# Substitutions in a nanobody against AP-4-A phosphorylase

The target is AP-4-A phosphorylase from Candidatus Cloacimonadota.

Target sequence: MKCIFCYISAEKYLAENQYFFVIQDIHPITKGHSLIISKRHTTDFFSLQPEEMIALLDISKIMRNLLDEELHPEAYNLLMNCGSAAHQSIFHFHLHFIPRYHKDGLSLRAINAKLRSISF

Starting nanobody, numbered sequentially along the chain: QVQLVESGGGLVQPGGSLRLSCAASGFTFSTAAMTWVRQAPGKGPEWIAVIFGSGTINRTDSTKGRFTISRDNAKNTLYLQMTSLKPEDTALYYCAKKRVVGYGGPNGYRGPGTQVTVSS

In silico complex, binder last:
Amino acid sequence: MKCIFCYISAEKYLAENQYFFVIQDIHPITKGHSLIISKRHTTDFFSLQPEEMIALLDISKIMRNLLDEELHPEAYNLLMNCGSAAHQSIFHFHLHFIPRYHKDGLSLRAINAKLRSISF
Amino acid sequence: QVQLVESGGGLVQPGGSLRLSCAASGFTFSTAAMTWVRQAPGKGPEWIAVIFGSGTINRTDSTKGRFTISRDNAKNTLYLQMTSLKPEDTALYYCAKKRVVGYGGPNGYRGPGTQVTVSS
């Protein structure tokens, strides 16, 4: 069974640093919904190393600046599912970077439903 | 407004070299992922290389290391150094800034391109 995040071509990256890369989500919840993905195949937030945590903050700031400049969102949701009980479906670290806009009408409940909507 | 203008193309003999330039304005150049893409007559676009704000470079295998992407952030300029040119390298070459959104479209904002023709 191949991990889909281990074989993403760099031509798809929006940004990257030593430990992470960023791609567009193929089913975006809001305009600019992106995924921050670890280069190392590791399961979730709790398996990250200290140097990876610093790099995660750094790449997150880069993505905020890119999204701010191009799309002017008002806010962001950063969401991770850690474990199958939390509906983690791909066991390779990824963080949903979700821009929010004035009156976009999405509650956290609606966002969670959309992130889980693959199996209905 | 994002503007990208390529230059440095022309007619060159097989085995020759060219350096393409891409002058950029209207966005924060130093943090943007910048790419070179080429399109030969009758063919779809072919991604060549990307350079990220971090300085990390990824290149297509199809040019077999003959092409080197670089950037000068002080001059807001992207470069493509081409060596050992072959007739199959004949194409329109353009630089692109990745958009943070883009369904099915090109790899973002692009310039008009500069023609490279490799012929005896």

All structures and outcomes here are computed predictions, not laboratory measurements.

## 1. N58->I + K98->R + R99->G

In CDR2, N58 rests against target A10. In CDR3, K98 hydrogen-bonds to the target's E11 backbone and touches L14, while R99 makes a backbone hydrogen bond to target Q24 and a salt bridge with E70. The combination is predicted to be advantageous and becomes the working design.

I58 still meets target A10, R98 bonds to the target backbone at E11 and Y13, and G99 only grazes the surface. Binder Y103 gains contact with target K12. Better backbone bonding may outweigh the lost salt bridge, but no substitution can be credited alone.

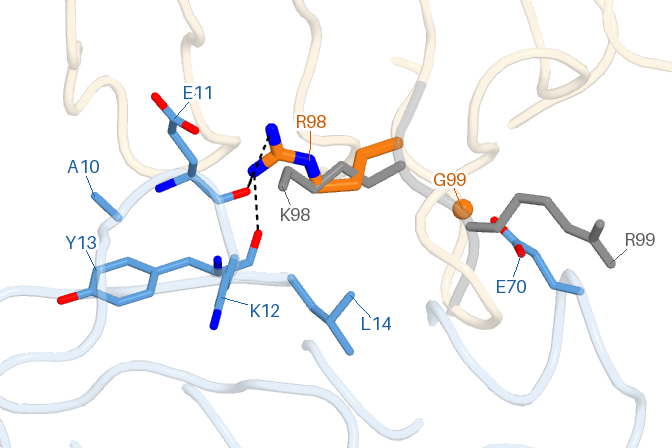
K98->R and R99->G near target E11, Y13 and E70, with old side chains gray, new ones orange and target residues blue. Each close-up shows one of several predicted models, with close polar atoms joined by dashes; some don't hold up in repeat predictions, and the text doesn't count them.

## 2. T56->K + R98->A + V101->W

T56 hydrogen-bonds to target E16, R98 holds the target backbone, and V101 in CDR3 lies against target K31 and L71. This variant is predicted to be severely damaging.

It cannot be placed reliably on the target. Alanine cannot make arginine's side-chain bonds, and tryptophan may be too large for the valine's site.

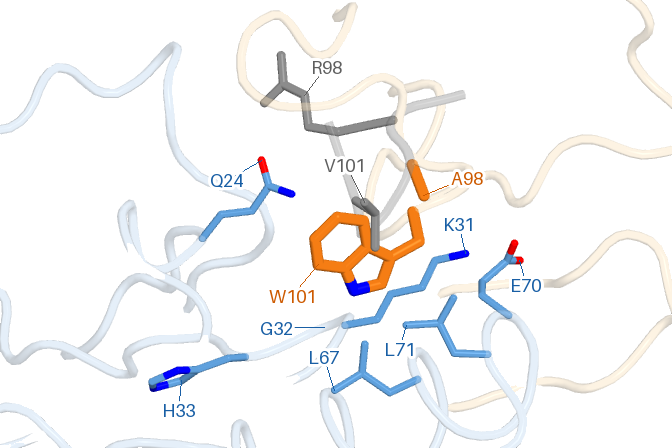
V101->W and R98->A, with target Q24, K31, E70 and L71.

## 3. S54->R

The small CDR2 residue S54 hydrogen-bonds to target E16. Arginine here is predicted to be highly damaging.

No dependable binding pose emerges. Although a positive charge seems a natural partner for glutamate, the long side chain probably cannot reproduce serine's close-range bond.

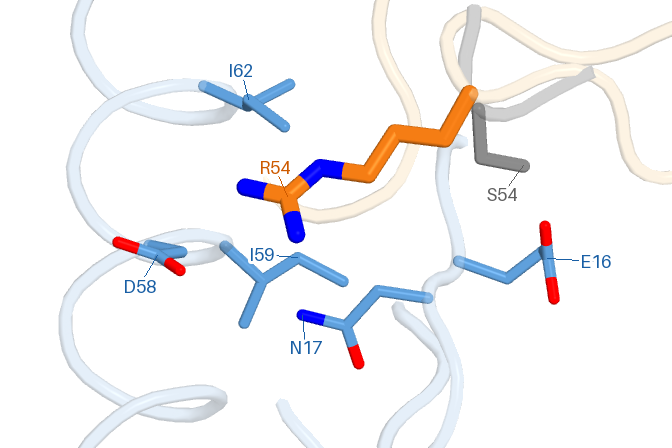
S54->R laid onto the working design's pose, near target E16, D58 and I62.

## 4. V101->I

V101 sits against target K31 and L71. The extra carbon is predicted to be tolerated, with no real change, so the working design keeps valine.

I101 touches the same residues, while binder Y103 loses its packing against target Q24. The site seems to accept either branched hydrophobic side chain.

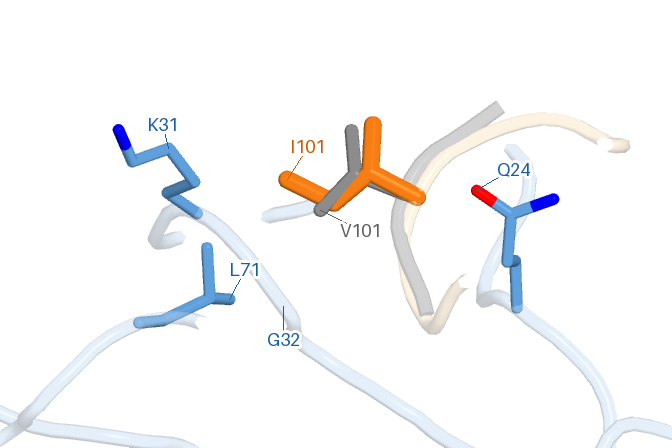
V101->I beside target Q24, K31 and L71.

## 5. T56->L + R98->G + G102->R

T56 bonds to target E16, R98 to the target's E11 and Y13 backbone, and the backbone of G102 in CDR3 to target Q24. Together, the substitutions are predicted to be severely damaging.

The nanobody's placement becomes uncertain. Leucine and glycine remove hydrogen-bonding groups, and arginine adds bulk at 102; any of these could contribute.

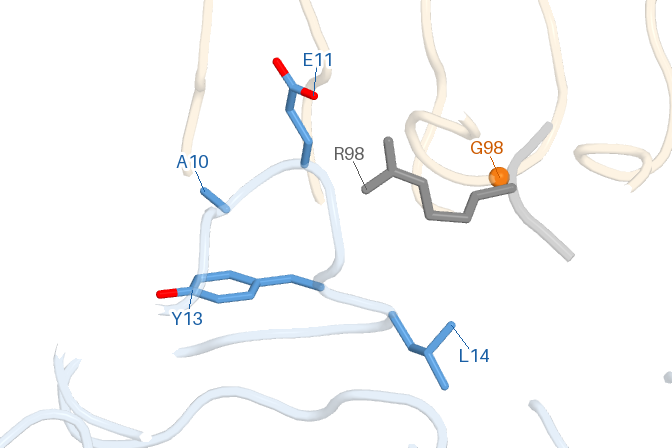
R98->G laid onto the working design's pose, near target E11 and Y13.

## 6. F52->H

F52 in CDR2 lies across target Y13, A15 and E16. Histidine is predicted to be damaging.

H52 keeps the same neighbors, so the contacts do not explain the decline. Possibly its smaller, more polar ring covers this patch less effectively.

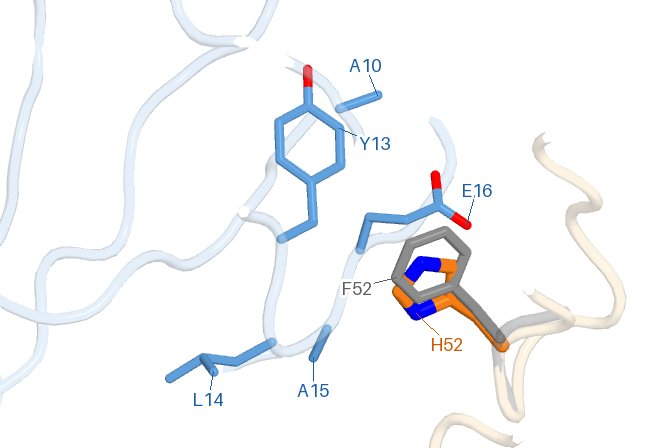
F52->H against target Y13, A15 and E16.

## 7. F52->R + I58->V

F52 covers target Y13, A15 and E16, and I58 touches target A10. The pair is predicted to be strongly damaging.

There is no trustworthy pose to inspect. Trading a flat, nonpolar ring for a flexible, charged chain is a plausible cause, though shortening residue 58 may also matter.

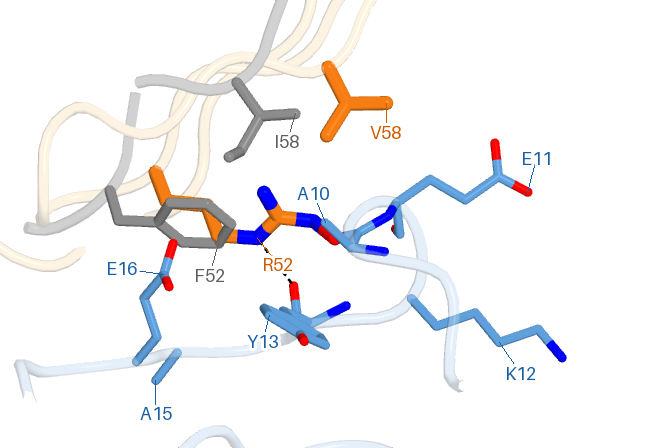
F52->R and I58->V near target A10, Y13 and E16.

## 8. A33->N + F52->Y

A33 in CDR1 just brushes target L14, next to the patch under binder F52. These modest enlargements are predicted to be severely damaging.

The complex has no reliable arrangement. Both add polar groups where there may be little room, and their effects cannot be separated.

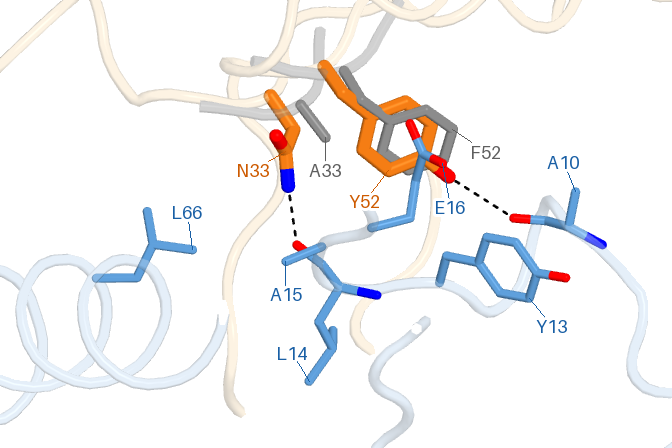
F52->Y and A33->N with target Y13, L14, E16 and L66.

## 9. F52->I + R98->L

F52 contacts target Y13, A15 and E16, while R98 bonds to the nearby target backbone. Making both aliphatic is predicted to be highly damaging.

No convincing pose results. Leucine's side chain cannot donate hydrogen bonds, and isoleucine probably substitutes poorly for a broad aromatic face.

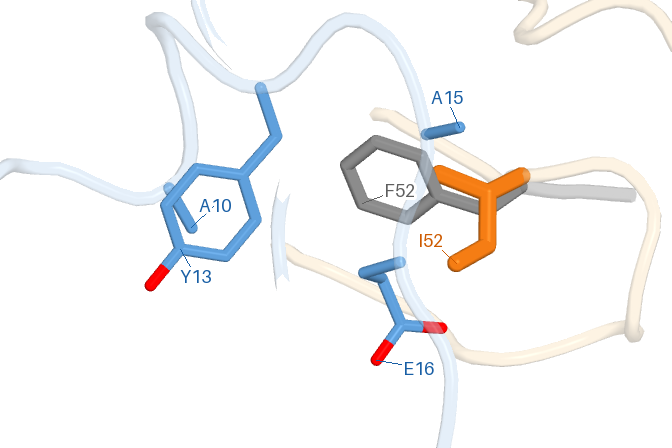
F52->I laid onto the working design's pose, beside target Y13, A15 and E16.

## 10. F27->L + S54->Y + Y103->R

F27 in CDR1 skims target E69, and S54 bonds to target E16. Y103 in CDR3 bonds to the target's K12 backbone and packs against K12, L14 and Q24. The variant is predicted to be severely damaging.

Its new contacts cannot be assigned reliably. Crowding at 54 and loss of the well-connected ring at 103 are both reasonable suspects.

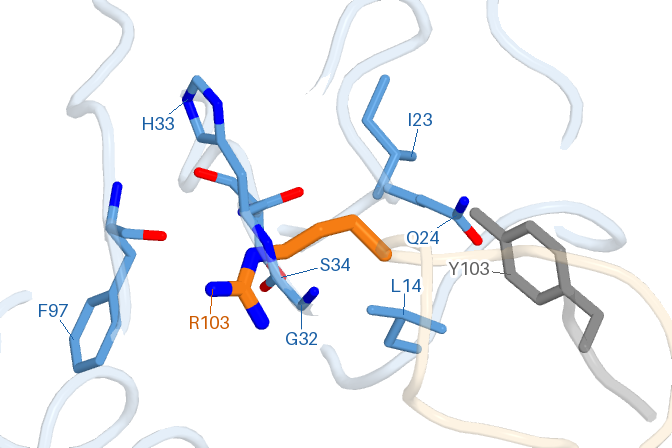
Y103->R laid onto the working design's pose, near target L14, Q24 and H33.

## 11. T56->R + R98->K

T56 touches and hydrogen-bonds to target E16, and R98 bonds to the target backbone at E11 and Y13. This pair is predicted to be advantageous, and both substitutions enter the working design.

R56 forms a salt bridge with target E16, despite approaching the target's positive K39. K98, the starting residue restored, retains the bond to target E11. Binder T31 and I58 gain contacts with target I62 and E11, respectively, while Y103 stops packing against target K12. The new charge pair may help, though it is not tested alone.

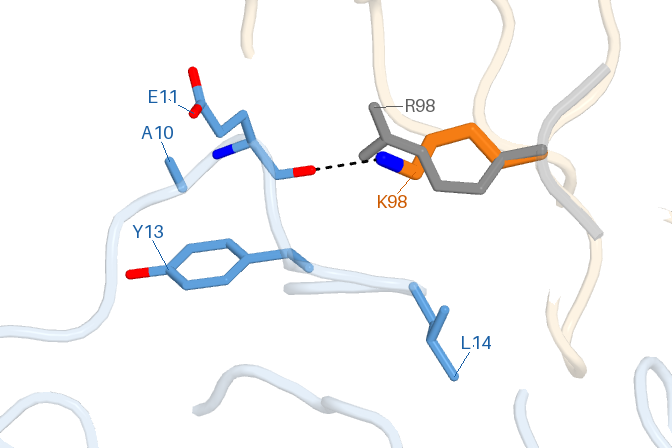
R98->K beside target A10, E11, Y13 and L14.

## 12. S54->R

In the updated working design, S54 both touches and hydrogen-bonds to target E16. Arginine is again predicted to be damaging, though less severely than in variant 3.

R54 reaches target N17 and I62 and forms a salt bridge with D58, but leaves E16. Those new contacts apparently do not repay the loss of serine's fit.

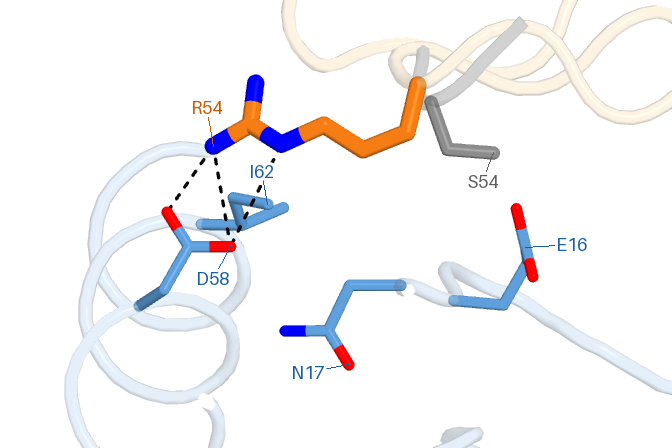
S54->R among target E16, N17, D58 and I62.

## 13. F52->Y + G102->L

F52 rests on target Y13 and E16, while G102 now makes only slight contact with target Q24. The result is predicted to be strongly damaging.

Y52 bonds to the target's A10 and Y13 backbone and stays against Y13, but loses E16. L102 packs against target Q24 and bonds to it through its backbone. These gains do not explain the outcome; burying a hydroxyl or losing glycine's flexibility might.

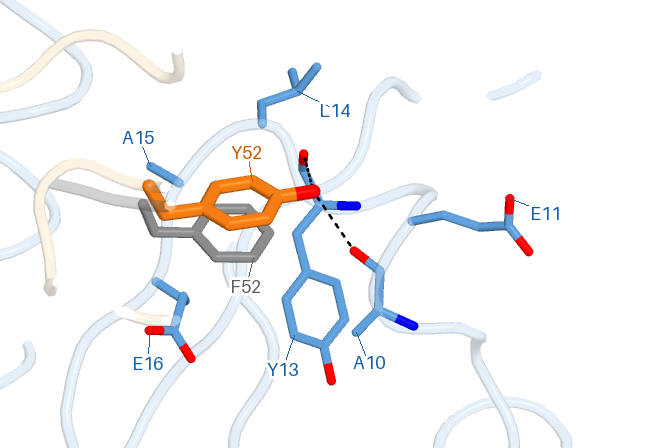
F52->Y near target A10, Y13 and E16.

## 14. G99->R

G99 lightly touches target L14 and E70. Restoring the starting arginine is predicted to be tolerated, with little difference, and glycine stays.

R99 only grazes target L14, Q24 and E70, without recovering its original salt bridge, and binder T31 loses contact with target I62. This side chain seems to contribute little here.

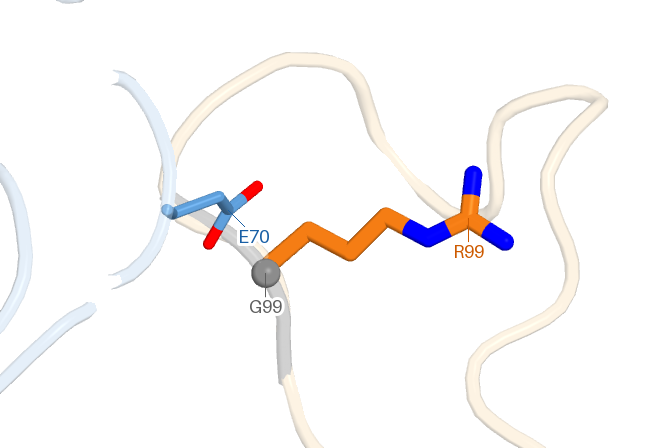
G99->R beside target E70.

## 15. T31->N

T31 in CDR1 leans on I62 in a target helix. Asparagine is predicted to be advantageous and is carried forward.

N31 keeps that contact, adds packing against target L66 and hydrogen-bonds to target N65. Binder T28 also gains a bond to N65. The longer amide probably ties CDR1 more closely to the helix, and here a single substitution earns the credit.

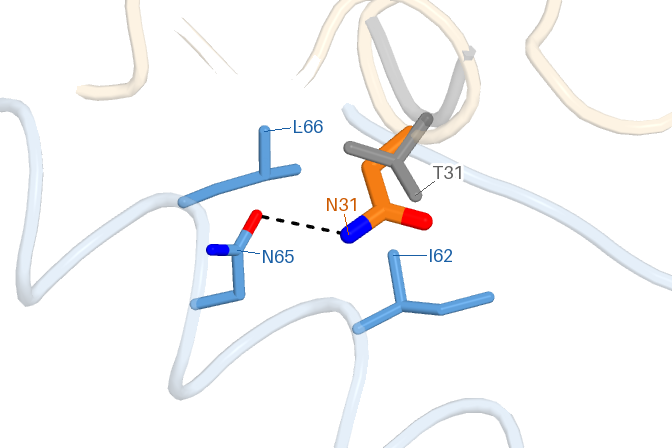
T31->N against target I62, N65 and L66.

## 16. S54->K + R56->S + K98->R

S54 bonds to target E16, R56 packs against it near target K39, and K98 now bonds to the target's E11 and Y13 backbone. This set is predicted to be severely damaging.

The pose shifts: K54 pairs with target D58, S56 bonds to target E16, and R98 preserves the backbone bonds. As in variant 12, a long cation at 54 abandons E16, which may be the problem, although losing R56 could contribute.

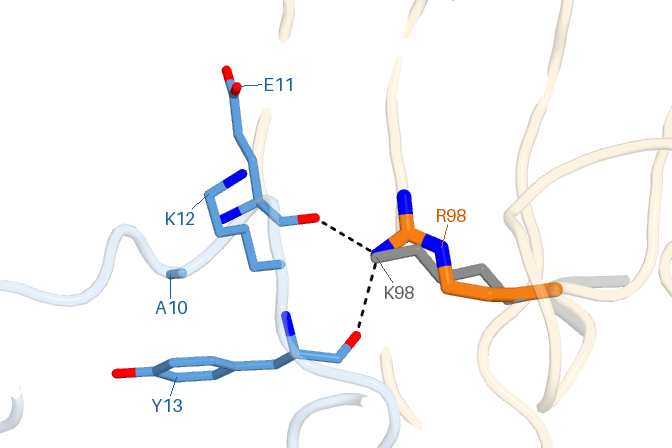
K98->R near target A10, E11, K12 and Y13.

## 17. R56->K + Y109->F

R56 lies against target E16 and close to K39, while Y109 in CDR3 scarcely reaches target E70. The pair is predicted to be tolerated, without benefit, and is not kept.

K56 still touches target E16 but avoids the close like charge, and F109 packs against target E70. Both substitutions are conservative, which may explain why little changes.

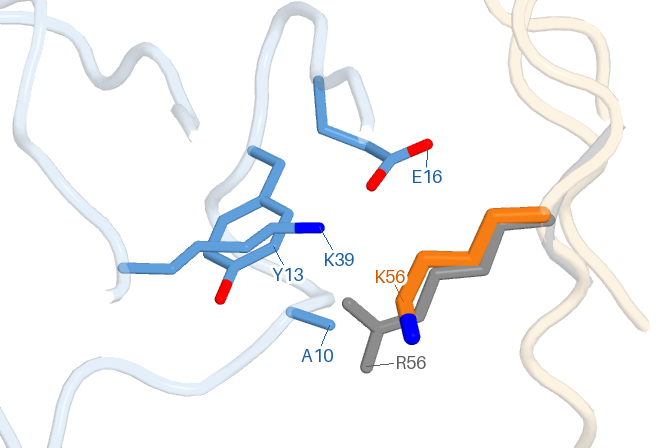
R56->K with target Y13, E16 and K39.

## 18. Y109->D

Y109 has only marginal contact with target E70. Aspartate is predicted to be tolerated, making essentially no difference, so tyrosine remains.

D109 puts a negative charge near target E70. Water may screen the repulsion at this edge of the interface.

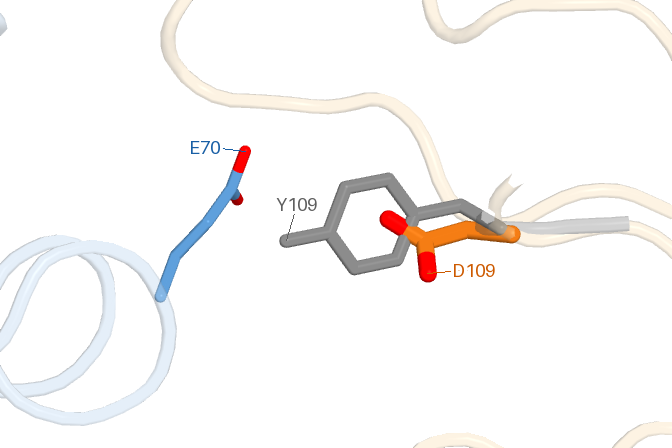
Y109->D beside target E70.

## The final design and what this target wants

The best design is variant 15, which carries T31->N + T56->R + N58->I + R99->G relative to the start. Together these are predicted to be strongly advantageous, and the interface is modelled with confidence.

Final sequence: QVQLVESGGGLVQPGGSLRLSCAASGFTFSNAAMTWVRQAPGKGPEWIAVIFGSGRIIRTDSTKGRFTISRDNAKNTLYLQMTSLKPEDTALYYCAKKGVVGYGGPNGYRGPGTQVTVSS

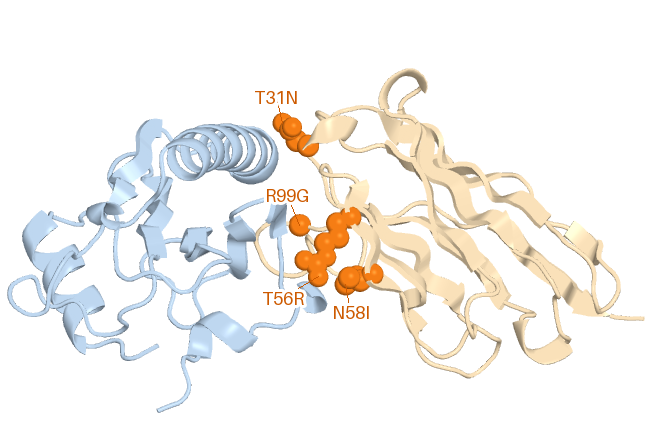
The final complex, with the target pale blue, the binder pale orange and side chains that differ from the start as orange spheres.

Along the target's A10 to E16 stretch, the predictions favor phenylalanine at binder position 52 and a small hydrogen-bonding serine at 54. They accept lysine or arginine at both 56, beside target E16, and 98, which bonds to the target backbone. Binder I58 and framework W47 add packing.

On the target's I62 to L71 helix, they favor asparagine at binder position 31 and accept valine or isoleucine at 101. Binder T28 supplies hydrogen bonds, K97 a salt bridge to target E70, and V100 hydrophobic packing, though these three are never varied. Positions 99 and 109 appear more forgiving.

The predictions argue most directly against a long cation at 54 or histidine at 52. Other replacements of F52, loss of the basic residue at 98, tryptophan at 101, and changes to G102 or Y103 are also disfavored, but that evidence comes only from combined substitutions.